# Mutations at the interface of a nanobody with a DUF721 protein

The starting nanobody covered two main patches on its target, a DUF721 domain-containing protein from Candidatus Moranbacteria: a leucine-rich N-terminal segment and the glutamate-rich end of a later helix. All structures and binding changes came from computational models, not measurements.

Target: MKSLRDLLNKKNVGKAAEADAKTIESVFFDVLGKELKNVERSDVREVKVKDKKILVRTIHPAVASEIWRKREKIKNKINEELGKETVEVIKAK

Starting nanobody: QVQLQESGGGLVQAGGSLRLSCAASGRTDRILMYGWFRQAPGKEREFVATIRRLTGSTYYTDSVKGRFTISRDNAKNTVYLQMNSLKPDDTAVYYCAALRVFRGSDGKLESEDYWGQGTQVTVSS

Predicted starting complex, target first:
């Protein structure tokens, strides 16, 4: 491991995959707060990360609609903060 | 476009502590992660610790776990390495690193590594 780029490009292994899911969730909430100022942390009941997908369960259809409308921008910002094209789909309900 | 300046190195007895600092300047808003690497004489540069700028998530090489702590202060654009329970084997030049990640004009993710000049840490027995 000779650089941070090398560390970032390392392939996932067991324990790292779990850390990636928590990291993705943390980055999701940071990006969400910046992109949707009127959506609070408490408006989101659950975030599931699996198979390059983020499934967001919200407290209200209006919140889900807000996230859905900006899903592409949110996805791109998440991937910038992860340093990789990790997330391919965001679904909100 | 990012400049890194380390400080805080020096001579310390085994079992002692040092705190390294690294001040970042320039285009710091795109820094994804900071890290510390070290290089002992006759050895390859090796990874020590890293921290993600926004989330604060950390990762350490096994030989420093429980003894070293990486942290950052985003308001000051500064990253730290608290080194406790120092051993002679920790003797090395310590380098601060930053990884900048951004999207190019084609929309693809690109990255650039930045390095400080290094600071000497010497642990005497």
């Amino acid at each position: 491991m000779k650089s941070l780029r090398d560390l970032l490009n390392k392939k996932n292994v067991g324990k790292a995959a779990e850390a990636d899911a928590k990291t993705i969730e943390s980055v999701f909430f940071d990006v969400l707060g910046k992109e949707l100022k009127n959506v609070e942390r408490s408006d989101v009941r659950e975030v599931k990360v699996k198979d390059k997908k983020i499934l967001v369960r919200t407290i209200h259809p209006a919140v889900a609609s807000e996230i859905w409308r900006k899903r592409e921008k949110i996805k791109n910002k998440i991937n910038e903060e992860l340093g990789k094209e990790t997330v391919e789909v965001i679904k909100a309900k | 476009q990012v400049q890194l300046q380390e400080s805080g190195g020096g001579l310390v007895q085994a079992g002692g502590s040092l705190r390294l600092s690294c001040a970042a300047s320039g285009r710091t808003d795109r820094i994804l992660m900071y890290g510390w690497f070290r290089q002992a004489p006759g050895k390859e540069r090796e990874f020590v610790a890293t921290i993600r700028r926004l989330t604060g998530s950390t990762y350490y090489t096994d030989s420093v776990k429980g003894r070293f702590t990486i942290s950052r202060d985003n308001a000051k654009n500064t990253v730290y390495l608290q080194m406790n329970s120092l051993k002679p084997d920790d003797t090395a030049v310590y380098y601060c690193a930053a990884l900048r990640v951004f999207r190019g004009s084609d929309g693809k993710l690109e990255s650039e590594d930045y390095w400080g000049q290094g600071t000497q840490v010497t642990v005497s027995s």

Numbering is sequential along each chain and follows no antibody scheme. The binder's framework and loops surrounded target L4, L7 and L8, while its R30 and R103 formed salt bridges to the acidic patch. Each design was built on the working design, the best so far, beginning with this nanobody.

## Design 1: L54S, D113N

The binder with L54S and D113N was predicted to underperform the working design by far, and yielded no reliable pose. Binder L54 had rested against target E81, while D113 had paired with target R5. Serine offers less packing surface, and asparagine cannot form a salt bridge.

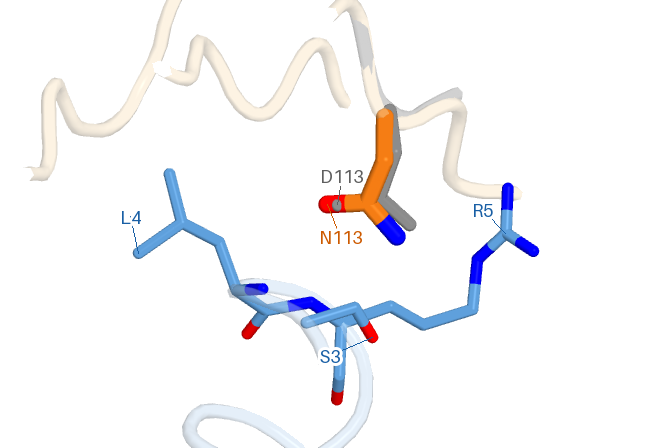
D113N is overlaid on the earlier pose near target S3, L4 and R5, with the old side chain gray, the new one orange and target residues blue. Dashes in these pictures mark polar contacts in a single prediction; the text follows the consensus of the predictions, so the two can differ.

## Design 2: R52G, R103N

With R52G and R103N, predicted affinity worsened sharply, leaving the pose uncertain. Binder R52 had hydrogen-bonded to the backbone of target E81 and L82, and R103 had formed salt bridges with target E80 and E85. Removing both arginines probably weakened recognition of the acidic patch.

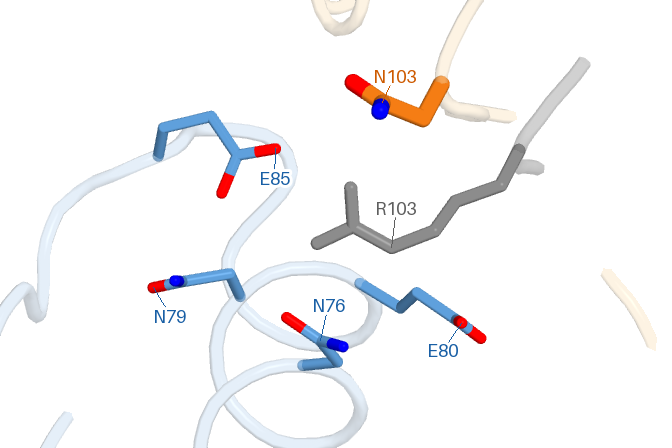
R103N is overlaid on the earlier pose near target N76, E80 and E85.

## Design 3: L32F, Y34M, L54Q, A98M

Computationally, the binder carrying L32F, Y34M, L54Q and A98M bound far less favorably than the working design. Binder L32 had nestled among target L8, E81 and L82, where phenylalanine may have been too bulky. Without a dependable pose, the other mutations could not be excluded as causes.

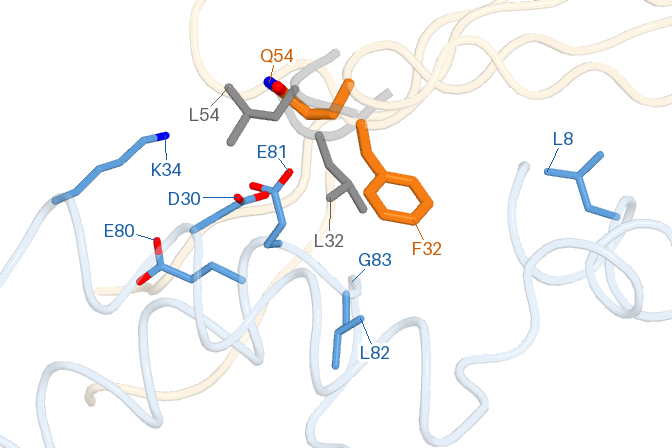
L32F and L54Q are shown with target L8, D30, E81 and L82.

## Design 4: M33V, T55L, L99I, V101H

Given M33V, T55L, L99I and V101H, modelled binding dropped steeply, and the new contacts were unresolved. Binder M33 and L99 had both pressed against target L4. Their replacements remained hydrophobic but branch nearer the backbone, which may have spoiled the fit.

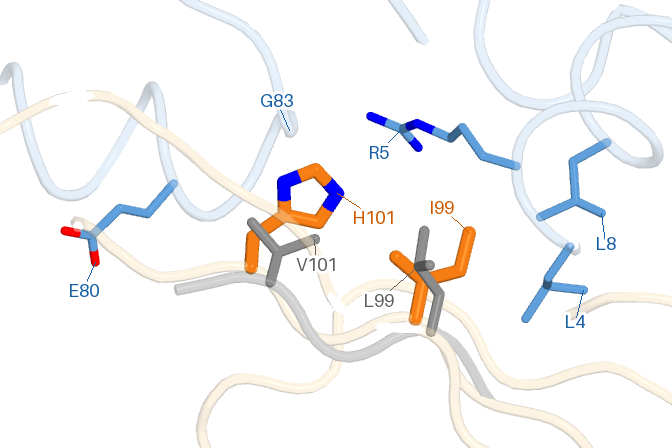
L99I and V101H are shown with target L4, R5, L8 and G83.

## Design 5: L32K, V101R

The L32K, V101R form was predicted to grip the target far less tightly and could not be placed reliably. Although positive charge might seem suited to the acidic patch, lysine replaced a side chain lying against target L8 and L82, where burying a charge would probably be costly.

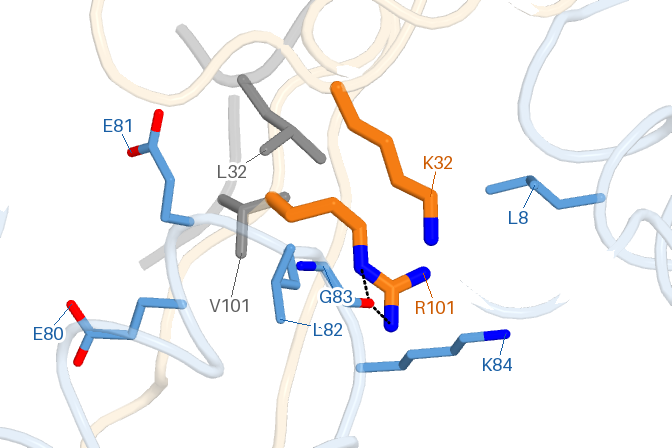
L32K and V101R are shown with target L8, E81, L82 and G83.

## Design 6: L54V, S111Q

The binder with L54V and S111Q fell far short of the working design in predicted binding. Binder L54 had contacted target E81, and S111 had hydrogen-bonded to target R5. No trustworthy pose emerged to explain the loss.

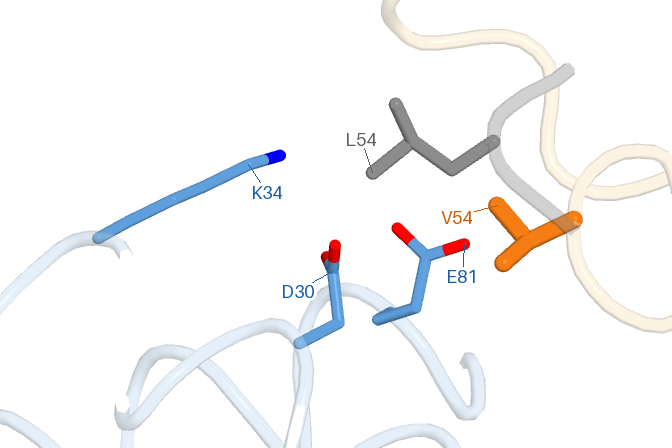
L54V is shown with target D30, K34 and E81.

## Design 7: L32I, T55K, R103V, D113G

After L32I, T55K, R103V and D113G, computed affinity worsened greatly, with no well-defined pose. Valine and glycine could not preserve the salt bridges from binder R103 to target E80 and E85, or from D113 to target R5, so both patches plausibly suffered.

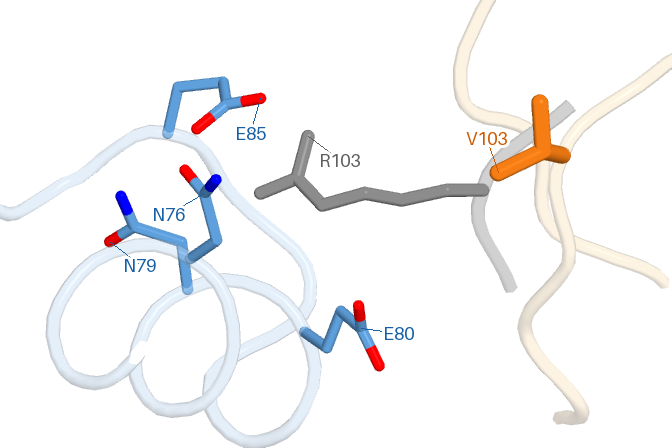
R103V is overlaid on the earlier pose near target N76, E80 and E85.

## Design 8: L32N, L109T

In the model, the binder carrying L32N and L109T bound much less favorably, and its placement was uncertain. Binder L109 had lain along target E80, K84 and E85. Exchanging both leucines for smaller polar residues probably sacrificed packing around this helix end.

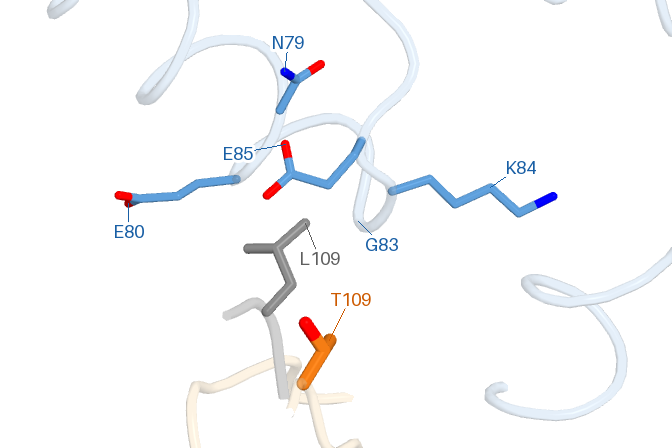
L109T is overlaid on the earlier pose near target E80, K84 and E85.

## Design 9: M33F, L99H, R103W, D113Q

Given M33F, L99H, R103W and D113Q, predicted binding dropped heavily. The mutations reshaped binder side chains around target L4 and removed charged partners of target R5, E80 and E85. Either change could have contributed, but the pose was too uncertain to interpret.

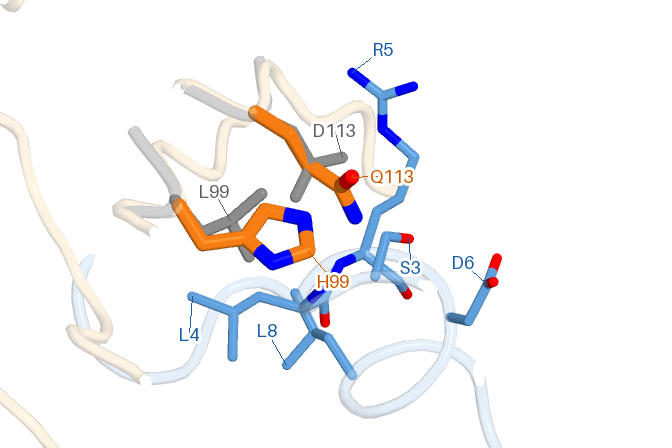
L99H and D113Q are overlaid on the earlier pose near target L4, R5 and L8.

## Design 10: S57N, V101P

The S57N, V101P form was predicted to hold the target less tightly, so the starting nanobody remained the working design. Binder residue 101 moved from target G83 to E80, while target R5 lost a hydrogen bond from S111 and its salt bridge with D113. Proline's constrained backbone may have disturbed CDR3.

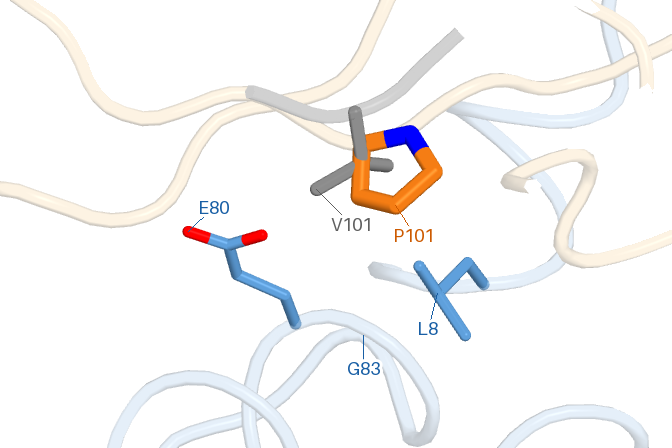
V101P is shown with target L8, E80 and G83.

## Design 11: R52F, V101S

The binder with R52F and V101S was predicted to outbind the working design, and replaced it. Binder residue 52 traded hydrogen bonds to the backbone of target E81 and L82 for hydrophobic contact with L8, V13 and A17. Binder S101 hydrogen-bonded to the backbone of target E80, whereas valine had leaned on G83. Either nonpolar burial or the new bond could have supplied the gain.

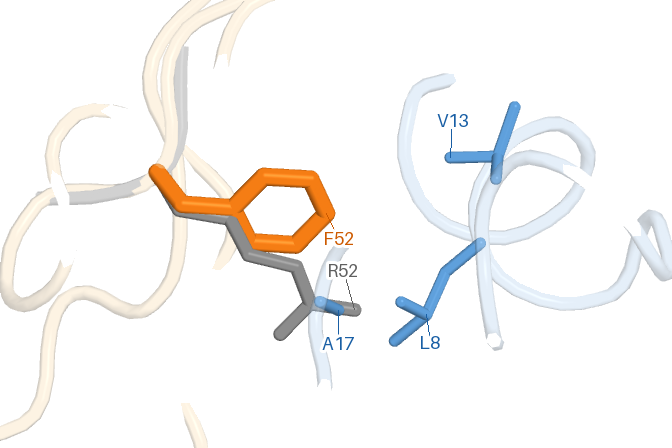
R52F is shown with target L8, V13 and A17, the old binder overlaid on the new pose.

## Design 12: F52R, T55S, S101V, E112Q

With F52R, T55S, S101V and E112Q, predicted affinity worsened. The reversions removed the binder's phenylalanine contacts and its serine bond to target E80. Binder positions 55 and 112 had little target contact before or after, making the reversions the likelier cause.

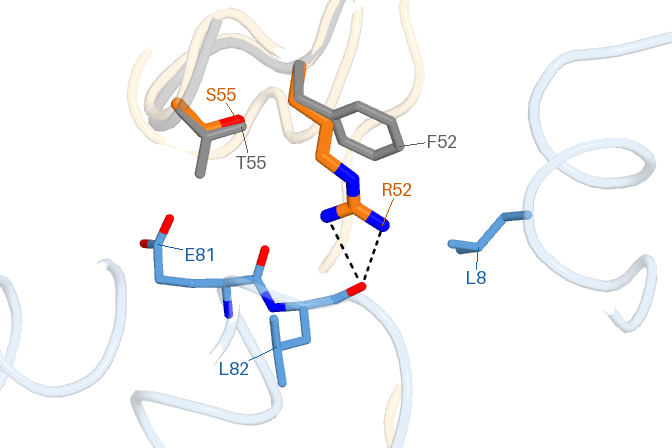
F52R and T55S are shown with target L8, E81 and L82, the old binder overlaid on the new pose.

## Design 13: T55V, S57N

Computationally, the binder carrying T55V and S57N bound comparably to the working design, and was not retained. Binder N57 gained a hydrogen bond to the backbone of target A16, but V55, like threonine, only grazed the surface. The bond may merely have replaced one to water.

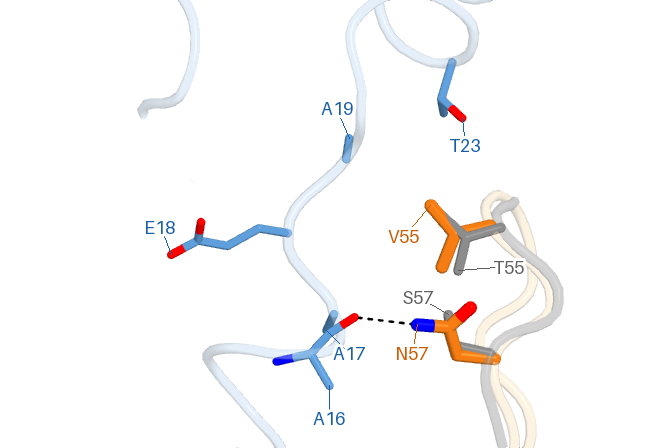
T55V and S57N are shown with target A16, A17 and T23.

## Design 14: L32V, T55V, S57N, D113E

Given L32V, T55V, S57N and D113E, modelled binding rose, and this became the working design. Binder V55 now packed against target S26, V27 and D30, and N57 hydrogen-bonded to T23 and S26. Binder F52 moved onto target T23 and L82, and residue 32 from G83 to E81. Binder E113 kept aspartate's bonds to the backbone of target L4 and R5.

Because T55V and S57N alone had made little difference, the gain apparently required L32V, D113E or both, perhaps to seat CDR2 against the helix bearing target T23.

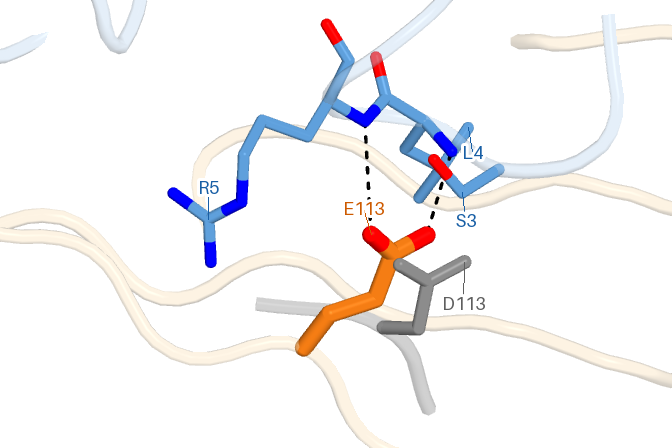
D113E is shown with target S3, L4 and R5.

## Design 15: F52R, V55T, S111R, E113D

The binder with F52R, V55T, S111R and E113D underperformed the working design in predicted binding. Binder T55 only brushed the helix that valine had covered, and N57 lost its bond to target S26. New bonds from binder R111 to target N9 and G83, and a D113 salt bridge to target R5, apparently did not compensate.

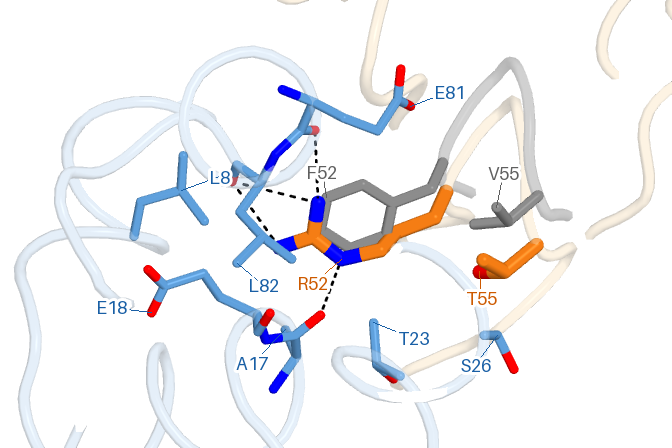
F52R and V55T are shown with target T23, S26 and L82.

## Design 16: L54V, N57D, S101A, S111Q

With L54V, N57D, S101A and S111Q, predicted affinity was roughly maintained, and the working design stayed unchanged. Binder V54 still met target E81, D57 preserved the bonds to T23 and S26, and Q111 those to R5, while A101 rested on G83. L54V and S111Q had fared very poorly in design 6, suggesting that tolerance depended on the surrounding sequence.

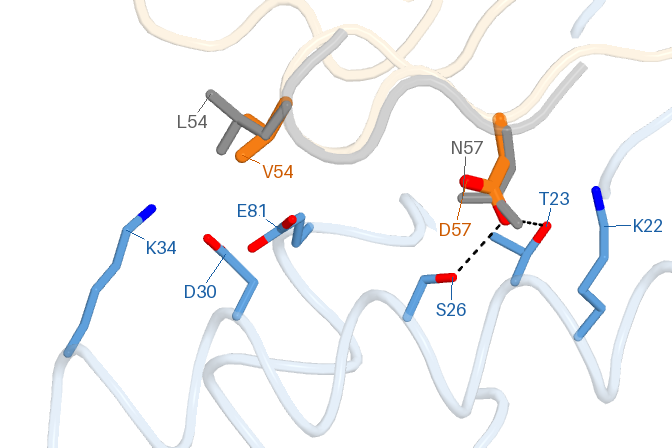
N57D and L54V are shown with target T23, S26 and E81.

## Design 17: V32L, N57P, A97E, E113D

In the model, the binder carrying V32L, N57P, A97E and E113D bound far less favorably, and its pose shifted. Binder P57 could not reproduce asparagine's bonds to target T23 and S26, and F52 left target T23 and L82. Binder E97 gained a backbone bond to target L4, but its charge probably suited that leucine poorly.

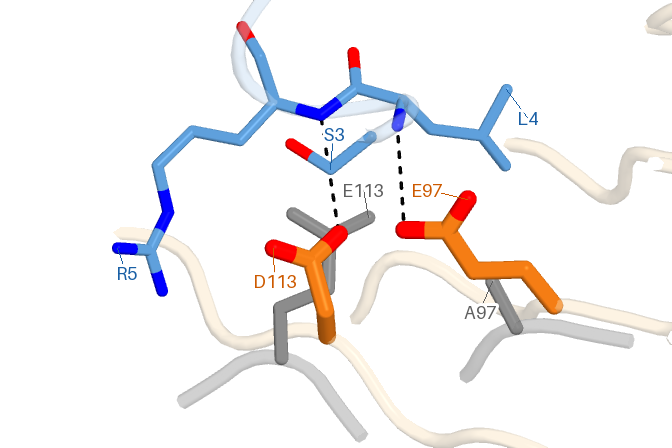
E113D and A97E are shown with target S3, L4 and R5.

## The final design

Design 14 was best overall and was predicted to bind far better than the starting nanobody. It carried L32V, R52F, T55V, S57N, V101S and D113E.

Final nanobody: QVQLQESGGGLVQAGGSLRLSCAASGRTDRIVMYGWFRQAPGKEREFVATIFRLVGNTYYTDSVKGRFTISRDNAKNTVYLQMNSLKPDDTAVYYCAALRSFRGSDGKLESEEYWGQGTQVTVSS

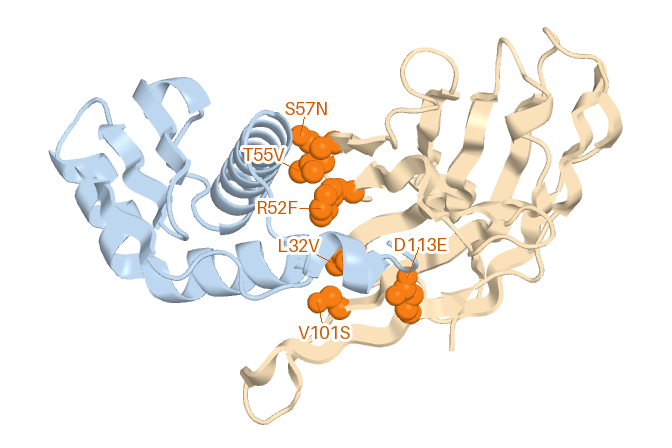
The final complex shows the target in pale blue and the binder in pale orange, with side chains that differ from the start as orange spheres.

## What the predictions favored

At the target's N-terminus, the predictions favored nonpolar cover for L4, L7 and L8, supplied by binder M33, F37, F47, A97 and L99. Beside these, a hydrogen-bonding residue at 111 and an acidic one at 113 engaged target R5. At the acidic patch, they favored keeping binder R103 paired with target E80 and E85, supported by L109.

The gains came with phenylalanine at binder position 52 and serine at 101, then with valines at 32 and 55, glutamate at 113 and a polar residue at 57 reaching target T23 and S26. Positions 54, 57, 101 and 111 tolerated some variation in that setting.

Disfavored designs removed binder R103, neutralized position 113, put polar or bulky residues at 32, introduced proline at 57 or 101, or placed a charge at 97 beside target L4. Because every design combined mutations, these preferences for individual positions remain inferences.